# Designing a minibinder for TsaE

The target is the tRNA threonylcarbamoyladenosine biosynthesis protein TsaE from Chloroflexota.

Target sequence: MSNSYKNTAELYSSSPDETQSLGNKIGRLSTPGDLILMTGELGAGKTCFTQGVLNGIGSPDHVRSPTFVLVMEYKGRIPLYHADLYRISESAELDSIGIEDYFNSDGICVVEWADRFDYLYQLEHLAIQIDWDRSGPSSEKRRINLTSKGLRHSKLIDDVIDSNSRKIR

Starting binder: MKAYLKVEIYEAETKKGNKNVVIKVTIGDNTIIMRMRPSNFSEESLEEAFKIGLEQWEDYERRRR

Computed backbone of the complex, before any changes:
């Protein structure tokens, strides 16, 4: 459909709780077929954000990024499919796990370390980049950039901004 | 009735015809599904998956009390 729609927002988080709260809003607002592509440095908060999304769909489970398991499927209001591509270096490895079977599916597909594979960004998606503050050990500040491709994910950004207006900078 | 883990391990096929291994853990009405490449199926990966399942069972038992 229309890939011409693009939206962007820059948000800030001062704690893991705030990062998880943002994920929660997305989980509550997401609809089946949403694709969330996450990037950011190790430890910046991608898994924390994903836990928020899982909470937002009403799951009691804890998000994990196991070494040998490439896709975790959780139940909730709609399913959450969580893939972590940290240890994946070749596109053939993606084909073997069938990650694309979850795109436009009955649930939310969340992909961490998604920038390892540029072709994912040709799909309609919500891109989330979480950057860690490099200034020192006492800082928990994070910058969270949201960018969309396609109408449905652009509307998702709008809905999040409306519900999170006090955090916009 | 007391509940324990139900663990199912089976081969599944992607839409493109590629094989993968599924480990499905069920406790009551809740399910976690873990997918891995066949080449990753090993004693180590099973221990990892089982640990995840046991942690979920412990959470379930704690909430029941």
């Amino acid at each position: 459909m229309s890939n011409s729609y693009k939206n962007t927002a820059e948000l800030y988080s001062s704690s893991p709780d705030e990062t998880q709260s943002l994920g929660n809003k997305i989980g509550r607002l997401s609809t089946p077929g949403d694709l969330i592509l996450m990037t950011g440095e190790l430890g910046a908060g991608k898994t924390c954000f994903t836990q928020g999304v899982l909470n937002g769909i009403g799951s009691p489970d804890h998000v994990r990024s196991p070494t040998f398991v490439l896709v975790m499927e959780y139940k909730g209001r709609i399913p959450l499919y969580h893939a972590d591509l940290y240890r994946i270096s070749e596109s053939a490895e993606l084909d073997s796990i069938g990650i694309e079977d979850y795109f436009n599916s009955d649930g939310i597909c969340v992909v961490e370390w998604a920038d390892r594979f540029d072709y994912l960004y040709q799909l309609e998606h919500l891109a989330i980049q979480i950057d860690w503050d490099r200034s020192g050990p006492s800082s928990e500040k994070r910058r969270i950039n949201l960018t969309s491709k396609g109408l449905r994910h652009s509307k998702l950004i709008d809905d999040v901004i409306d519900s999170n207006s006090r955090k916009i900078r | 009735m007391k509940a324990y883990l139900k663990v199912e391990i089976y081969e599944a096929e992607t839409k493109k015809g590629n094989k993968n291994v599924v480990i499905k853990v069920t406790i009551g009405d809740n399910t976690i599904i873990m997918r891995m490449r066949p080449s990753n199926f090993s004693e180590e990966s099973l221990e990892e998956a089982f640990k995840i399942g046991l942690e979920q069972w412990e959470d379930y038992e704690r909430r029941r009390r």

All structures and binding outcomes here are predicted, not measured.

## The third strand and the loop after it

With R to Y at binder position 35, R to L at 37 and W to Y at 57, does the binder become less sticky?

Result: No, it is predicted to be about equally sticky, so the starting design remains the parent. Binder Y35 keeps the backbone pairing with target L70 and V71 but swaps a salt bridge to E73 for a hydrogen bond. Binder L37 trades a salt bridge to target E93 for contact with S96 and I97. Position 57 makes no lasting contact.

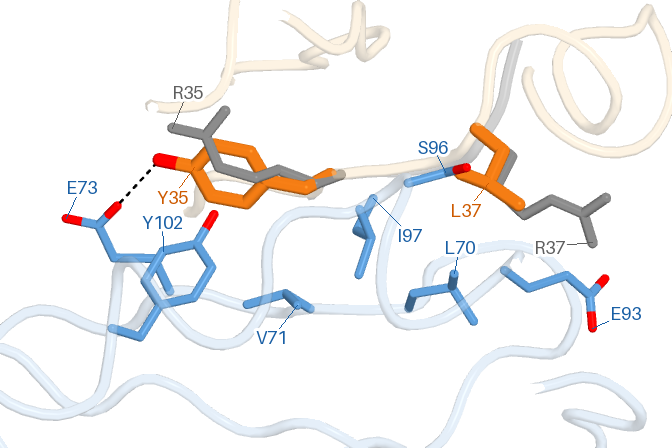
R to Y at position 35 and R to L at 37, with old side chains gray, new ones orange, and target residues, including V71, E73 and E93, blue. Only one of the repeated predictions is pictured each time, with dashes for its possible hydrogen bonds; the discussion ignores those that don't recur across predictions.

Do T to Q at position 31 and R to Y at 35 favour binding or disfavour it?

Result: They favour predicted binding, and this variant becomes the parent. Binder Y35 lies against target V71 and hydrogen-bonds to E73, giving up arginine's salt bridge and its bond to Y102. Binder Q31 only grazes target K75, where threonine rested, while binder N20 gains contact with target I97. Neither mutation can be credited alone.

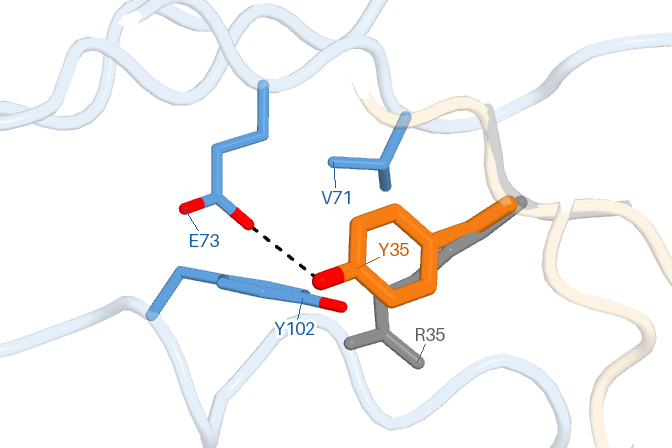
R to Y at position 35, with target V71, E73 and Y102.

How do N to Y at position 18, R to Y at 37 and Q to M at 56 affect the bound state?

Result: Its predicted stability is about the same, and the parent stays. Binder Y37 adds contact with target L70, I97 and the E93 backbone, whereas binder Y18 loses a hydrogen bond to the target's D95 backbone. Position 56 remains peripheral. Gains and losses may cancel.

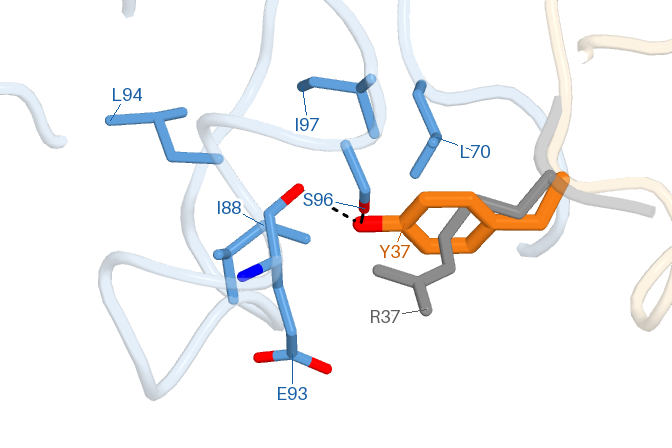
R to Y at position 37, with target L70, E93, S96 and I97.

With K to L at position 19 and R to Y at 37, is the binder less sticky?

Result: No, it is modelled as similarly sticky, and neither mutation is kept. Position 19 has no steady partner. In place of arginine's hydrogen bond to target S96, tyrosine rests on L70, E93, S96 and I97, a broader contact that brings no evident benefit.

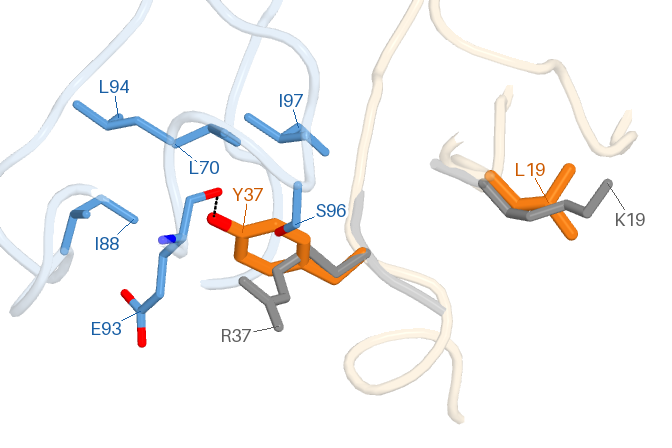
R to Y at position 37 and K to L at 19, with target L70, E93, S96 and I97.

## The helix and the strand side chains

Do N to D at position 40 and E to T at 48 favour binding or disfavour it?

Result: They disfavour it in the prediction, so the parent stays. Position 40 still touches target F68, but binder T48 loses glutamate's hydrogen bonds to target T67 and the F68 backbone. Threonine is probably too short to reach them.

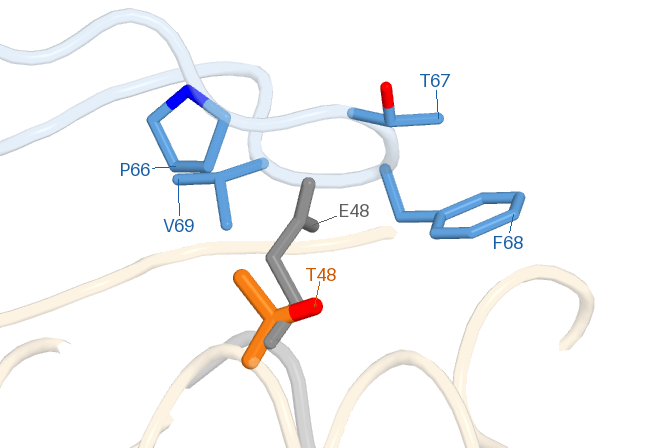
E to T at position 48, with target P66, T67 and F68.

How would you characterise the impact of N to L at position 20, I to L at 32 and Q to M at 56 on the bound state?

Result: The modelled bound state is stabilised, and this variant becomes the parent. Position 32 shifts from target D61 to M72 and Y74, plausibly better company for a hydrophobic side chain. Binder L20 stays against target I97 without asparagine's hydrogen bond, and binder M56 hardly reaches the target. The individual contributions cannot be separated.

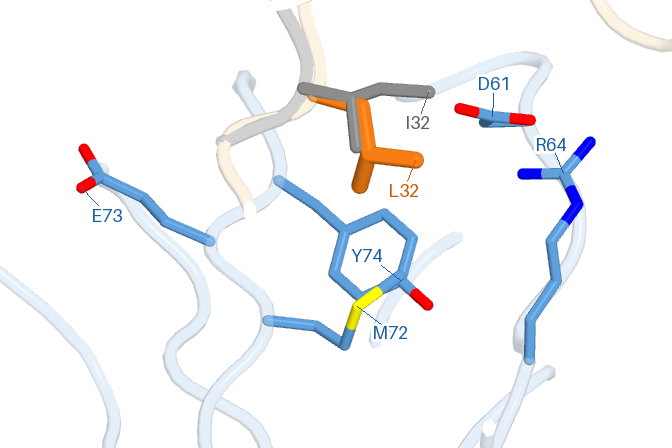
I to L at position 32, with target D61, M72 and Y74.

Do M to Q at position 34 and Y to H at 35 make the binder less sticky?

Result: Yes, far less sticky by prediction, and both are dropped. The old contacts persist, and binder H35 even adds a hydrogen bond to target Y102, so contacts alone do not explain this. Placing polar glutamine against the target's hydrophobic V69 and M72 may be costly.

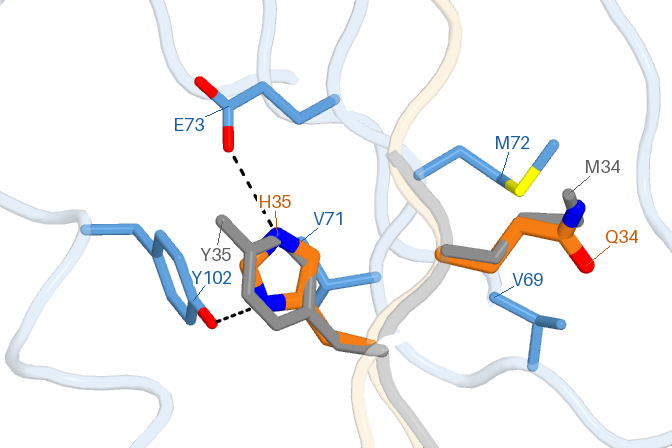
Y to H at position 35 and M to Q at 34, with target V69, M72, E73 and Y102.

Is binding favoured or disfavoured by M to L at position 34, R to Y at 37 and E to I at 48?

Result: Predicted binding is disfavoured, and the parent stays. Binder L34 keeps methionine's partners, while position 37 exchanges target S96 for L70. Binder I48 touches target P66 and F68 but cannot supply glutamate's hydrogen bonds, a likely part of the cost.

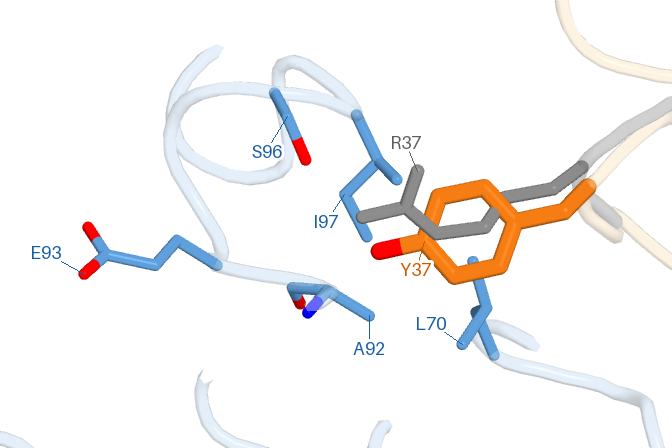
R to Y at position 37, with target L70, S96 and I97.

What do R to Y at position 37 and L to R at 54 do to the bound state?

Result: They are predicted to destabilise it and are not kept. Binder Y37 gains contact with target L70 and the E93 backbone, and position 54 has no steady target contact before or after. The interface offers little explanation, though arginine might disturb the binder's own fold.

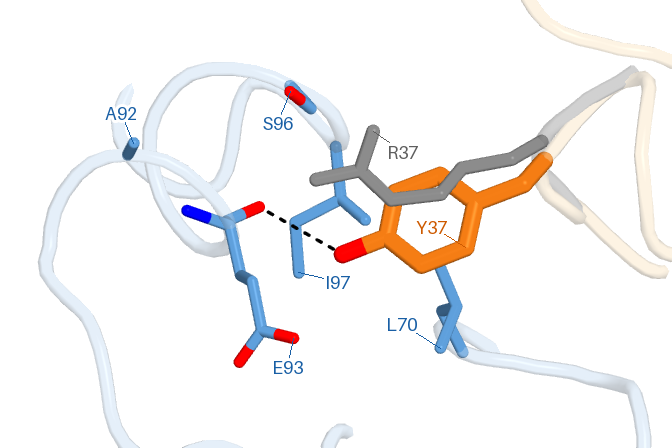
R to Y at position 37, with target L70, E93 and I97.

With M to L at position 34 and R to Y at 37, does the binder lose stickiness?

Result: Yes, it is computed to be less sticky, so the parent stays. Both positions keep their partners, though binder N30 no longer rests against target D61. Since binder Y37 also appears in neutral variants of an earlier parent, suspicion falls on branched leucine fitting target V69 and M72 less well than flexible methionine.

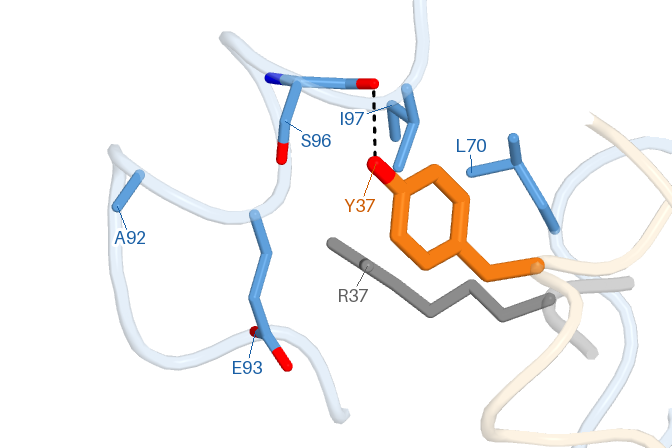
R to Y at position 37, with target L70, S96 and I97.

Do E to A at position 48 and I to T at 52 favour binding or disfavour it?

Result: They disfavour modelled binding and are dropped. Binder A48 loses the hydrogen bonds to target T67 and F68, and binder T52 keeps target R64 but loses P66. The smaller side chains probably leave this target loop poorly held.

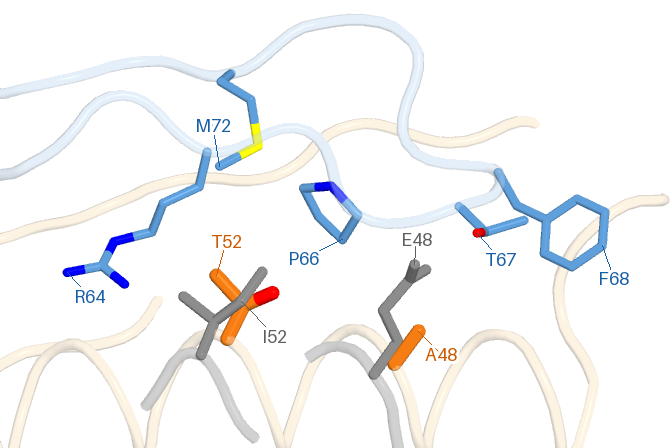
E to A at position 48 and I to T at 52, with target R64, P66, T67 and F68.

## The sheet and its surroundings

How does the bound state respond to K to V at position 15, L to M at 20 and L to Y at 32?

Result: It is greatly destabilised in the prediction, and the parent stays. The positions keep their respective contacts with target D101, with I97, and with M72 and Y74, leaving the size of the loss unexplained. Tyrosine may be too bulky at 32, but no variant isolates it.

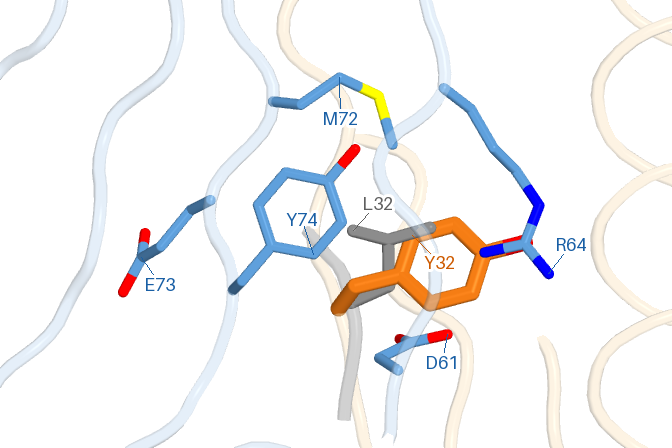
L to Y at position 32, with target D61, M72 and Y74.

Is the binder less sticky with I to R at position 33 and R to V at 37?

Result: No, its expected stickiness is about equal, and the parent stays. Binder R33 keeps the backbone pairing with target E73 and adds a salt bridge, while binder V37 exchanges target I97 for L70. The charge pair may gain little because water competes for both partners.

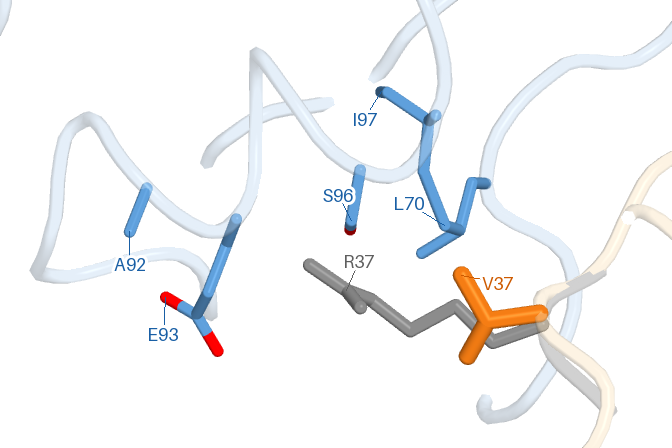
R to V at position 37, with target L70, S96 and I97.

Do N to L at position 30 and M to L at 36 favour binding or disfavour it?

Result: Neither, it seems from the prediction, and they are not kept. Binder L30 loses a hydrogen bond to target D61 but reaches P60. Binder L36 adds target F68 to its V69 contact, while binder E48 loses its bond to that F68 backbone. New packing may offset the lost bonds.

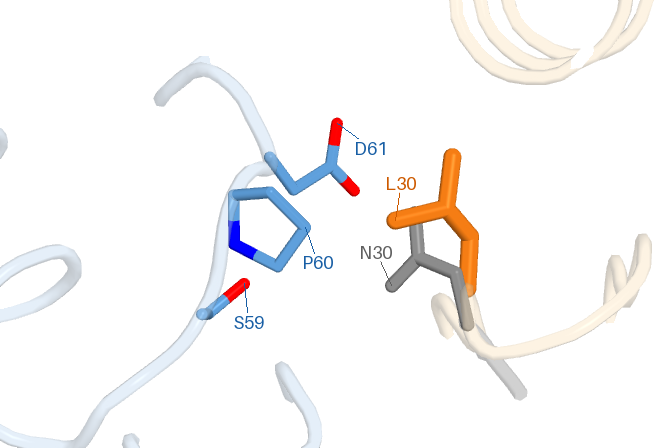
N to L at position 30, with target S59, P60 and D61.

What is the impact of I to H at position 33 and E to Y at 48 on the bound state?

Result: The computed bound state is destabilised, so the parent stays. Binder H33 preserves the pairing with target E73. Binder Y48 leaves target P66 and T67 for F68, V69 and M72, suggesting that ring packing does not replace glutamate's hydrogen bonds.

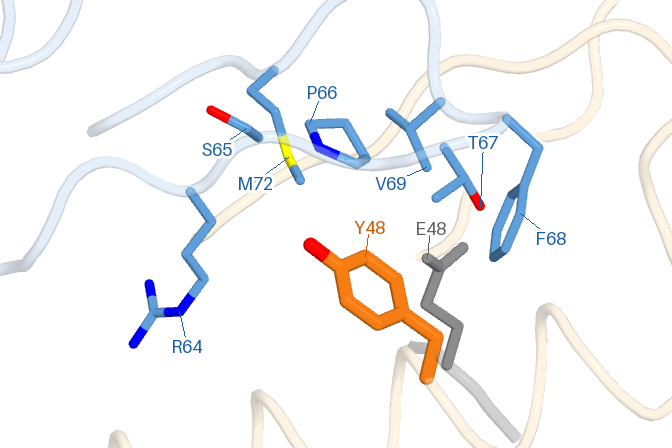
E to Y at position 48, with target P66, T67, F68, V69 and M72.

## The middle of the paired strand

Do L to M at position 20 and Y to F at 35 leave the binder less sticky?

Result: Yes, it is predicted to be less sticky, and both are dropped. Binder F35 touches target V71 and Y102 but lacks the hydroxyl for bonding to E73. Binder M20 only brushes target I97, where leucine rested. Either loss could matter.

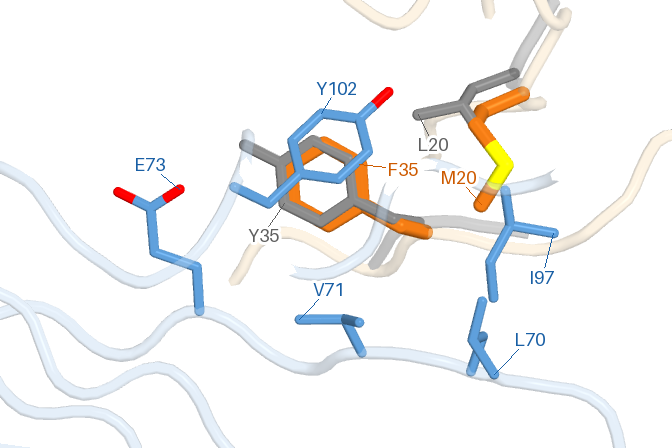
Y to F at position 35 and L to M at 20, with target V71, E73, I97 and Y102.

Do M to Y at position 34, Y to V at 35 and S to Y at 45 favour binding or disfavour it?

Result: They strongly disfavour predicted binding, and the parent stays. In the parent, these positions meet target F68, V69 and L70 through E73. The variant cannot be placed reliably on the target, so its contacts are unknown.

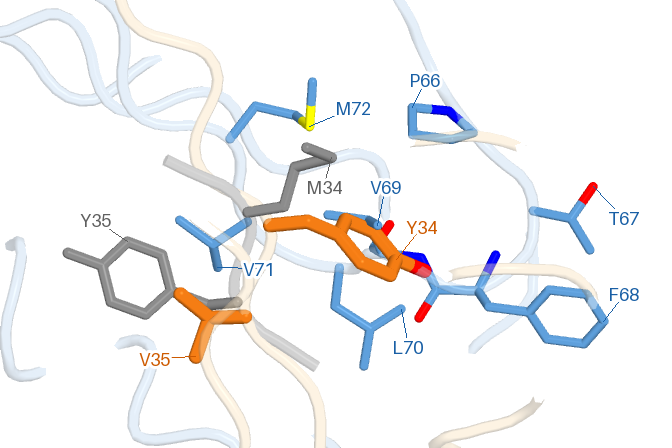
Y to V at position 35 and M to Y at 34, overlaid on the parent's pose, with target V69, V71 and M72.

How do L to V at position 20, Y to D at 35 and E to L at 55 affect the bound state?

Result: The modelled bound state is greatly destabilised, and none is kept. Binder D35 puts a negative charge near target E73, probably repelling a former hydrogen-bond partner. Binder V20 loses target I97, and binder L55 cannot keep the salt bridge to target R64.

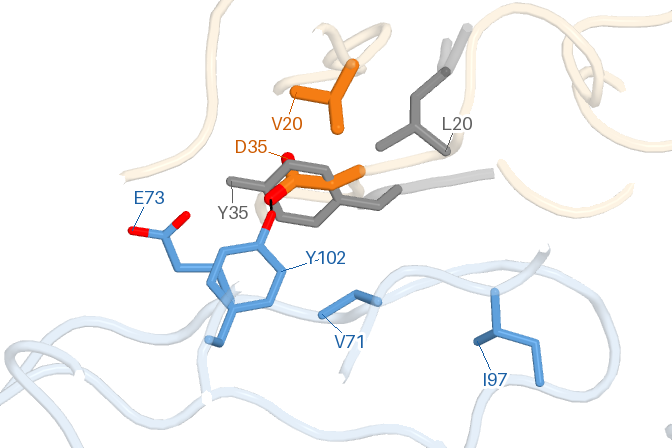
Y to D at position 35 and L to V at 20, with target V71, E73, I97 and Y102.

With I to Y at position 33 and M to Y at 34, does the binder become less sticky?

Result: Yes, far less sticky in the prediction, so the parent stays. The tyrosines retain contact with target E73, V69 and M72, but binder N30 and Q31 lose their packing against target D61 and K75. The larger rings may keep the strand from seating closely.

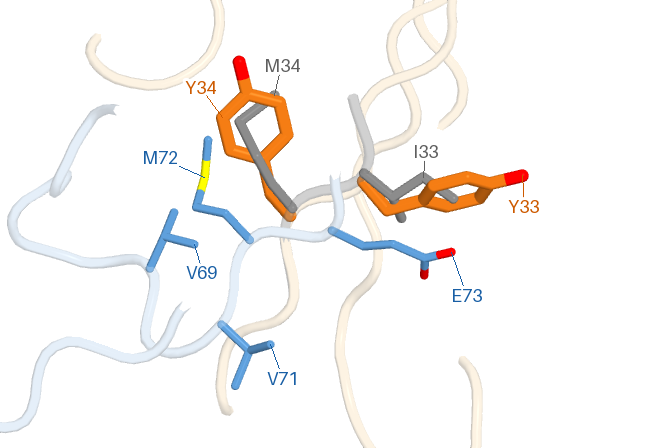
M to Y at position 34 and I to Y at 33, with target V69, V71, M72 and E73.

## The whole interface

The best design by prediction carries T to Q at position 31 and R to Y at 35, followed by N to L at 20, I to L at 32 and Q to M at 56.

Final binder: MKAYLKVEIYEAETKKGNKLVVIKVTIGDNQLIMYMRPSNFSEESLEEAFKIGLEMWEDYERRRR

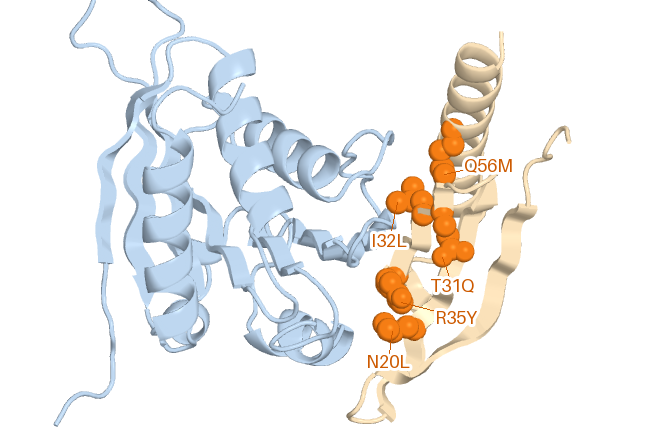
The final complex, with the target pale blue, the binder pale orange and side chains that differ from the start as orange spheres.

The predictions favour a binder strand whose backbone pairs with target L70, V71 and E73 through positions 33 and 35. Along it, they favour leucine at 32 against target M72 and Y74, methionine at 34 against target V69 and M72, and tyrosine at 35, which both covers target V71 and bonds to E73. Nearby, leucine at 20 meets target I97. These preferences are inferred from mutations made in combination.

On the binder's helix, the predictions favour glutamate at 48 to hydrogen-bond with the target's T67 and F68 loop. Isoleucine at 52 on target P66 and glutamate at 55 opposite target R64 appear to support it. Binder positions 30, 33, 36 and 37 accept some substitutions without a predicted gain.

The changes to avoid are those found in variants with weaker predicted binding: polar, branched or aromatic replacements at 34, an acid at 35, a large ring at 32, methionine or valine at 20, and any side chain at 48 that gives up glutamate's hydrogen bonds.